Mutations in a minibinder against a Lachnospiraceae MerR family regulator

A lone histidine sits midway along the helical site on the target, a MerR family transcriptional regulator from Lachnospiraceae, possibly represented here by a single domain. All structures and binding effects below are model predictions, and experiments could show otherwise.

Target sequence: MEEKEKGRQIQARLLVQNLEDAGCTEEFIRRFLESRKEGNRDKQKRLLAGQRCRLLDDVHENQKRLDCLDYLIYEIKKEEKEDENDI

Starting binder sequence: SEEEAERLIEEAIGLFEEAYRAYEAGDVPRMYRLLREGDDYLQAGEKAVLAVVFAGAPSEIVDELEEELEEARRALEVVRSILRALAAQ

The binder's second and third helices face the site. Its Asp39 and Gln43 hydrogen-bond to that histidine, target His60, while its Val28, Pro29, Tyr32 and Leu83 gather around target Tyr71. Each mutant is built from and compared with the template, the best design so far, and all mutations are in the binder.

Mutant 1. Modeling suggests that, with Lys47 to Leu, Glu77 to Ile and Leu86 to Val, the binder loses affinity for the target. In the template, Lys47 grazes target Asp57, Leu86 grazes target Tyr74, and Glu77 has no steady partner. The mutant yields no reliable pose, and such light contacts do not explain the loss.

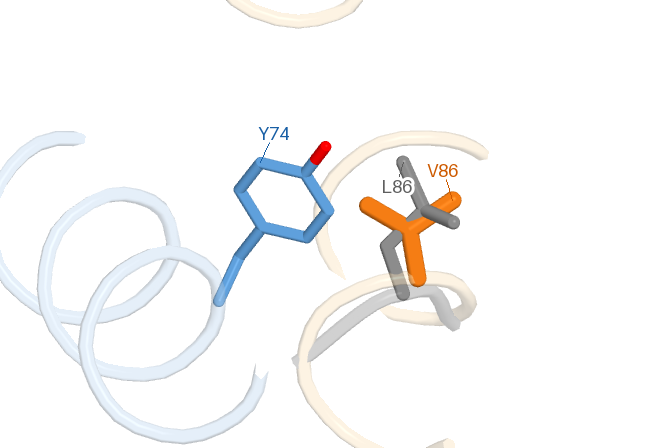
Leu86 to Val beside target Tyr74, with the old side chain in gray, the new one in orange and target residues in blue. The close-ups each come from a single predicted structure, whose polar contacts are dashed; the description keeps to bonds found in a majority of the models.

Mutant 2. For Arg84 to Thr and Ala88 to Glu, predicted binding is steady. Late in helix 3, Thr84 hydrogen-bonds to target Asp70, which the arginine only brushed, while Glu88 stays as marginal to target Lys77 as the alanine was. The new bond brings no evident net benefit, and the template is unchanged.

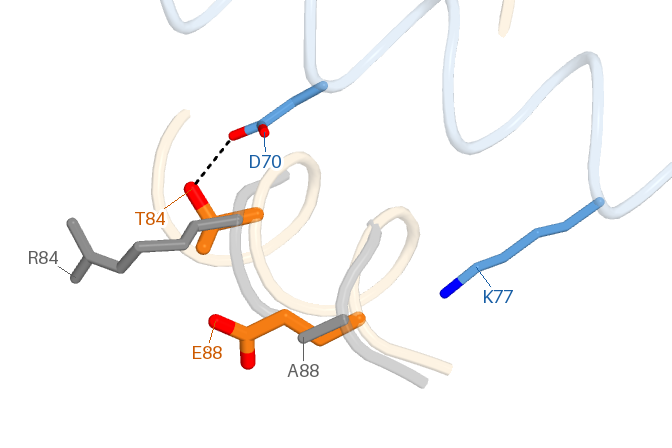
Arg84 to Thr and Ala88 to Glu, with target Asp70 and Lys77.

Mutant 3. Judged against the template, the mutant with Pro29 to Glu and Pro58 to Asp has a modeled hold that is neither firmer nor looser. Glu29 rests against target Tyr71 as the proline did, and loop position 58 makes no lasting contact in either form. Neither proline appears essential, but neither mutation is kept.

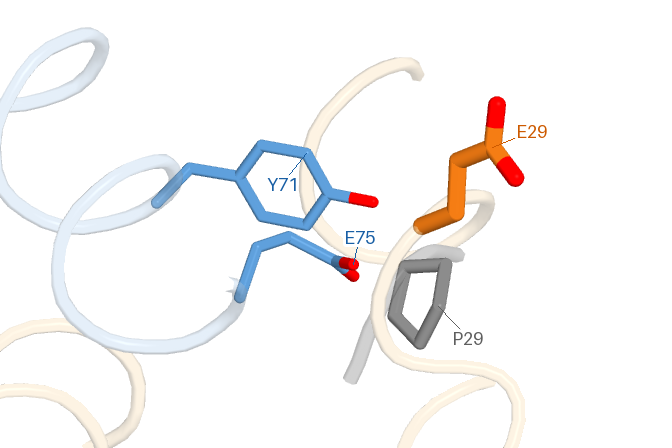
Pro29 to Glu, with target Tyr71 and Glu75.

Mutant 4. With Val28 to Leu, Leu50 to Gln and Leu83 to Phe, the binder is predicted to lose affinity. In the template, Val28 lies against target Tyr71 and Tyr74, Leu83 against target Asp67, Asp70 and Tyr71, and Leu50 just reaches target Cys53. Larger side chains may crowd the tyrosines, but the mutant cannot be placed with confidence, so this remains conjecture.

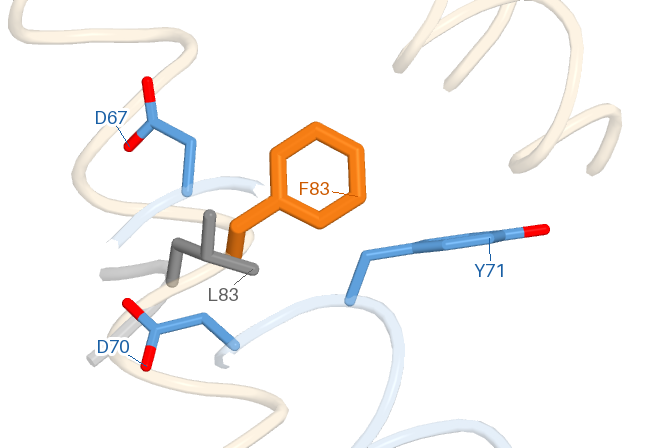
Leu83 to Phe, with target Asp67, Asp70 and Tyr71.

Mutant 5. For Leu50 to Phe and Leu76 to Met, computed binding is much higher. Where Leu50 skimmed target Cys53, Phe50 settles onto target Ala49 and Gly50, whose small size plausibly leaves room for a ring. Met76 comes just within reach of target Gln63, which the leucine did not steadily contact. Elsewhere, binder Leu42 now meets target His60, and binder Gln43 gains hydrogen bonds to target Asp57 and Lys64. The mutations are not tested separately, and both enter the template.

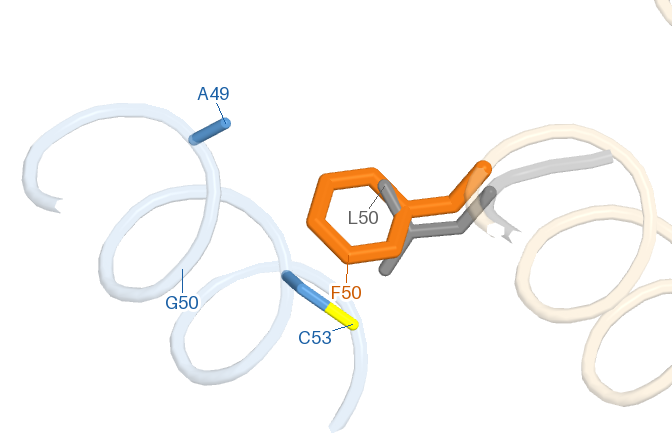
Leu50 to Phe, with target Ala49, Gly50 and Cys53.

Mutant 6. Against the new template, Leu86 to Trp with Ala87 to Leu gives a looser predicted hold. Trp86 lies more fully on target Tyr74 and takes over the backbone hydrogen bond to target Lys77 from position 87, which still contacts target Asp70 and Ile73. However, binder Val28 leaves target Tyr71, and binder Arg80 loses its hydrogen bond to target Gln63. Extra bulk at the end of helix 3 may disturb the neighboring fit.

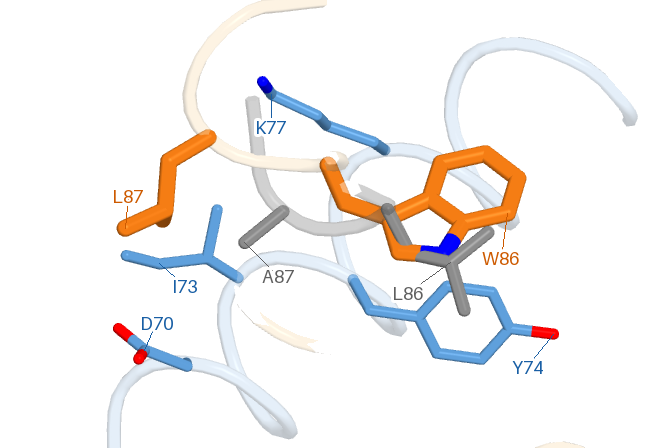
Ala87 to Leu and Leu86 to Trp, with target Asp70, Ile73, Tyr74 and Lys77.

Mutant 7. Modeling indicates that, with Tyr32 to Trp and Leu35 to Asp, the binder loses a great deal of affinity. In helix 2 of the template, Tyr32 covers target Asp67, Cys68 and Tyr71, and Leu35 also leans on that aspartate. No dependable pose emerges for the mutant. Asp35 could repel target Asp67, and tryptophan may be too large for the tyrosine's place.

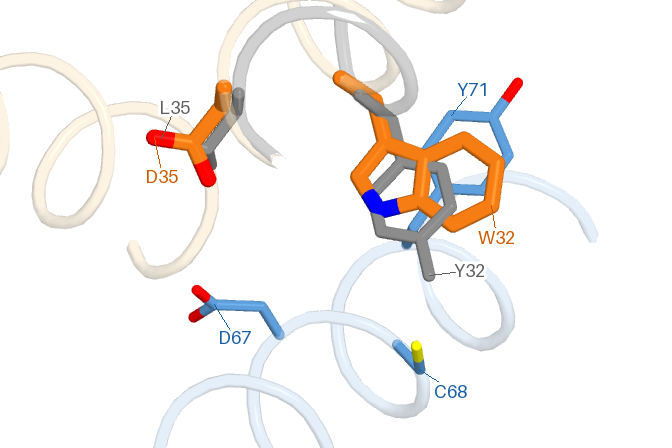
Tyr32 to Trp and Leu35 to Asp, with target Asp67, Cys68 and Tyr71.

Mutant 8. For Asp39 to Leu and Asp40 to Asn, expected binding is lower. Leu39 removes a negative charge near target Asp67 and contacts target His60 and Lys64, but cannot keep the hydrogen bond to the histidine. Asn40 reduces a salt bridge with target Lys64 to a hydrogen bond. Binder Leu42 also parts from target His60, and binder Gln43 loses its bond to target Asp57. Together these losses seem to outweigh any relief of repulsion.

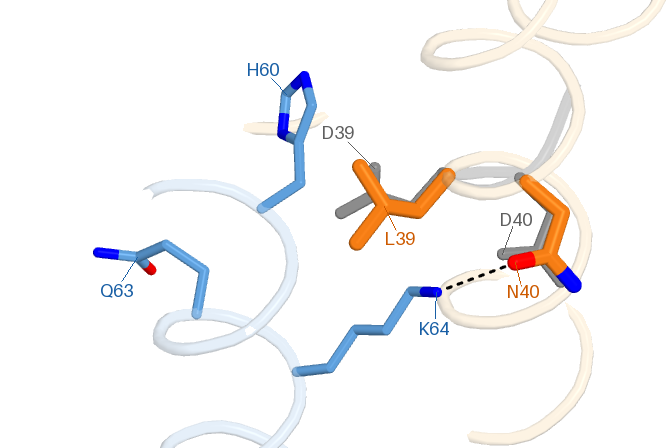
Asp39 to Leu and Asp40 to Asn, with target His60, Gln63 and Lys64.

Mutant 9. Relative to the template, Tyr32 to Phe with Asp39 to Gln loosens the modeled hold. Phe32 keeps the tyrosine's contacts, and the uncharged Gln39 hydrogen-bonds to both the side chain and backbone of target His60. These look harmless, but binder Leu42 loses target His60, and binder Gln43 loses its bond to target Lys64. Which mutation is responsible is unresolved.

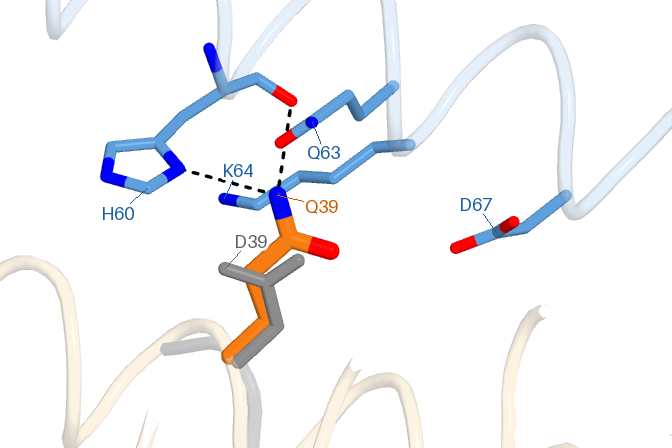
Asp39 to Gln, with target His60, Gln63, Lys64 and Asp67.

Mutant 10. With Tyr32 to Leu, Arg84 to Pro and Leu86 to Met, the binder's predicted affinity falls sharply. Leu32 retains target Tyr71 but no longer reaches target Asp67 or Cys68. Pro84 and Met86 sit more closely on target Asp70 and Tyr74, respectively, while binder Pro29 slips off target Tyr71 and binder Leu83 shifts from target Asp67 toward Tyr74. The lost ring and a helix-straining proline are both plausible causes.

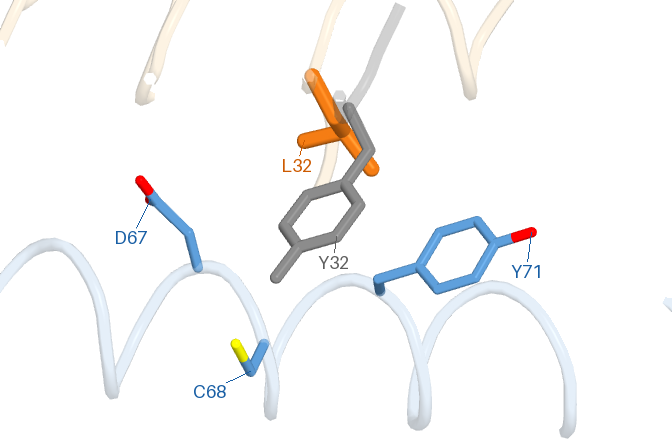
Tyr32 to Leu, with target Asp67, Cys68 and Tyr71.

Mutant 11. For Tyr32 to Lys, Gln43 to His and Met76 to Tyr, computed binding is much lower. The mutations remove the ring beside target Tyr71, replace the amide that bonds to target Asp57 and Lys64, and add bulk near target Gln63. Any of these could matter, and without a credible pose they cannot be told apart.

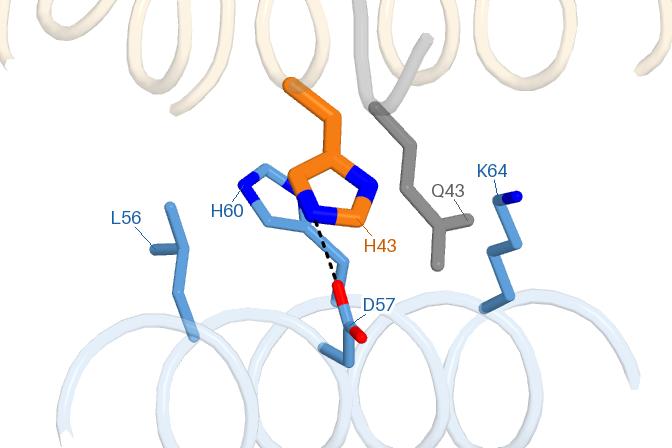
Gln43 to His, with target Leu56, Asp57, His60 and Lys64.

Mutant 12. Compared with the template, the mutant with Asp39 to Tyr and Phe54 to Glu has a firmer predicted hold. Tyr39 stretches along target His60, Gln63 and Lys64 and hydrogen-bonds to target Asp67, replacing a like charge with a donor. Leucine and glutamine also removed that charge, so the ring's coverage and the hydroxyl's reach may be what matter. Glu54 largely gives up the phenylalanine's contact with target Arg46.

Around them, binder Arg36 meets target Lys64, and binder Gln43 and Glu77 gain hydrogen bonds to target Glu61 and Gln63, respectively. Binder Asp40 loses its salt bridge, and binder Pro29 and Leu42 lose their packing. Both mutations are carried forward, their separate contributions unknown.

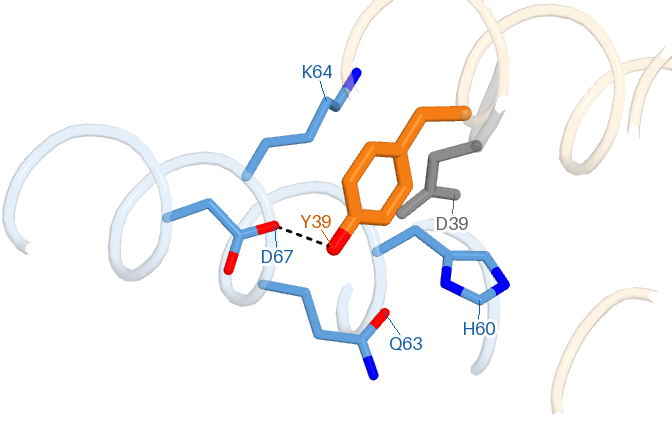
Asp39 to Tyr, with target His60, Gln63, Lys64 and Asp67.

Mutant 13. Modeling suggests that, with Ser59 to Asp, Ile61 to Val and Glu68 to Arg, the binder retains its affinity. None of these helix 3 positions engages the target steadily before or after, which fits the neutral result. The template stands.

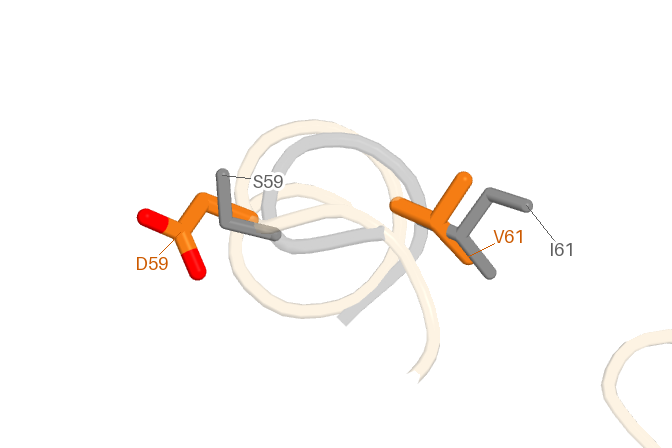
Ser59 to Asp and Ile61 to Val, with no target residue near enough to draw.

Mutant 14. For Ser59 to Asp, Leu69 to Ala and Met76 to Leu, predicted binding is higher. This time Asp59 forms a salt bridge with target Lys45. Position 69 remains out of contact, and the restored Leu76 brushes target His60 and Gln63 as the methionine did. Binder Tyr39, Leu42 and Arg73 gain packing against target Asp67, His60 and Leu56, respectively. Since Asp59 made no bridge in mutant 13, the accompanying mutations may let the helices seat differently. This mutant becomes the template.

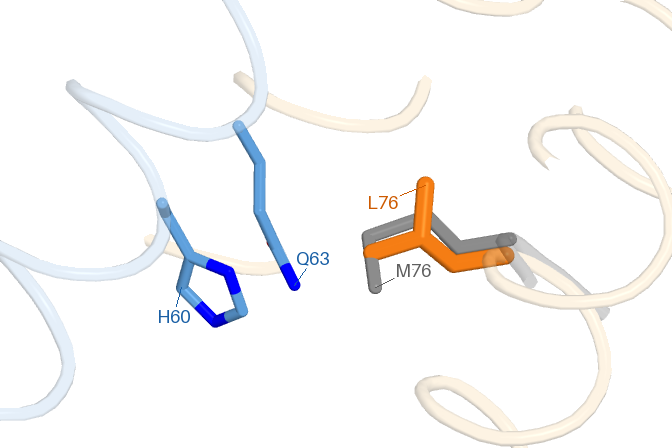
Met76 to Leu, with target His60 and Gln63.

Mutant 15. Judged against that template, Glu46 to Tyr with Arg84 to Asn gives a far looser modeled hold. Tyr46, in helix 2, still lies on target Leu56 and His60 but lacks the glutamate's hydrogen bond to the histidine. Binder Arg73 and Leu86 lose their packing on target Leu56 and Tyr74, respectively. Asn84 bonds to target Asp70 much as the tolerated Thr84 did, which points tentatively to position 46.

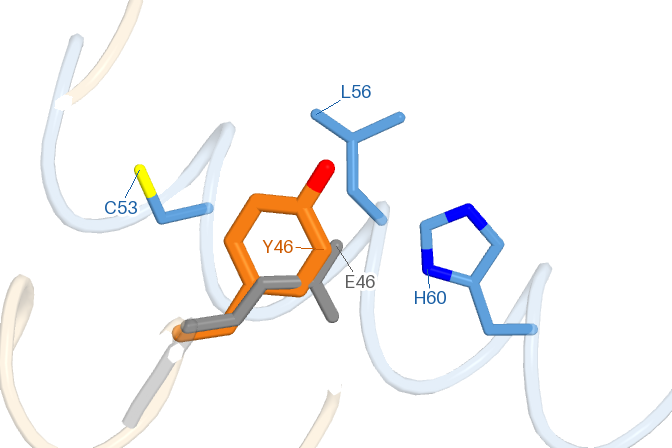
Glu46 to Tyr, with target Cys53, Leu56 and His60 and the old binder laid onto the new pose.

Mutant 16. With Glu46 to Gln and Glu77 to Lys, the binder is expected to lose affinity. Gln46 keeps the contact with target Leu56 and the hydrogen bond to target His60, but no longer packs against the histidine. Lys77 abandons the hydrogen bond to target Gln63. Either that lost bond or the removal of the acidic charges could account for the decline.

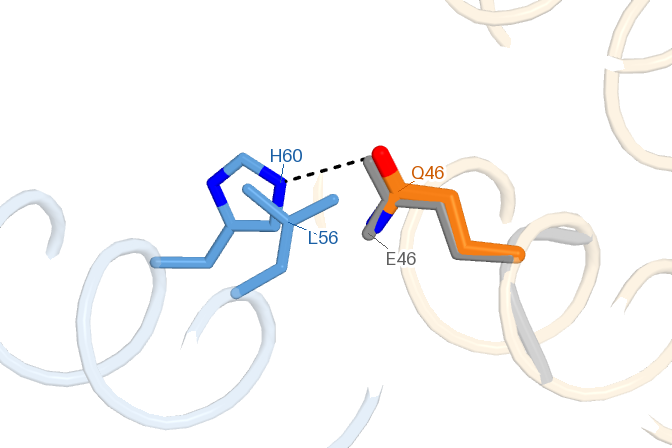
Glu46 to Gln, with target Leu56 and His60.

The best design overall is mutant 14, which has a confidently modeled interface and is predicted to bind far better than the start. It carries Asp39 to Tyr, Leu50 to Phe, Phe54 to Glu, Ser59 to Asp and Leu69 to Ala.

Final binder sequence: SEEEAERLIEEAIGLFEEAYRAYEAGDVPRMYRLLREGYDYLQAGEKAVFAVVEAGAPDEIVDELEEEAEEARRALEVVRSILRALAAQ

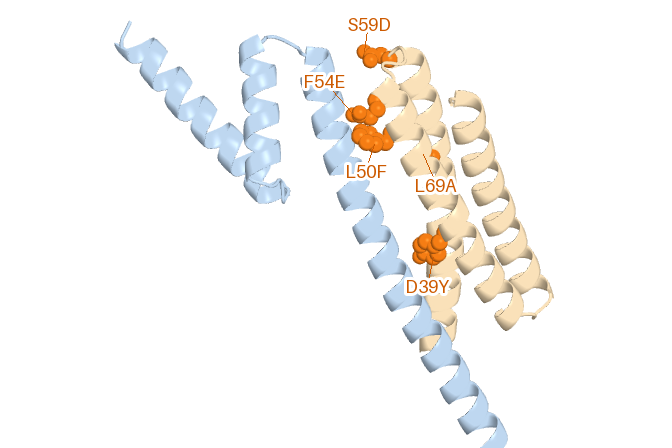
The final complex, with the target in pale blue, the binder in pale orange and side chains that differ from the start as orange spheres.

The predictions favor a binder with aromatic rings spaced along helix 2: Phe50 over target Ala49, Gly50 and Cys53, Tyr39 running from target His60 to Asp67, and Tyr32 against target Cys68 and Tyr71. Around target His60 they favor binder Leu42 for packing and binder Gln43 and Glu46 for hydrogen bonding. Helix 3 supplies complementary polar groups, with Asp59 facing target Lys45, Glu77 facing target Gln63 and Arg80 facing target Asp67. Near the target's tyrosines, the compact nonpolar side chains of binder Val28, Leu83, Leu86 and Ala87 are preferred.

The models disfavor mutants that replace binder Tyr32 or Glu46, enlarge the nonpolar side chains near the target's tyrosines, add an acid beside target Asp67, or put proline late in helix 3. Because every mutant combines mutations, these preferences are inferences about each position.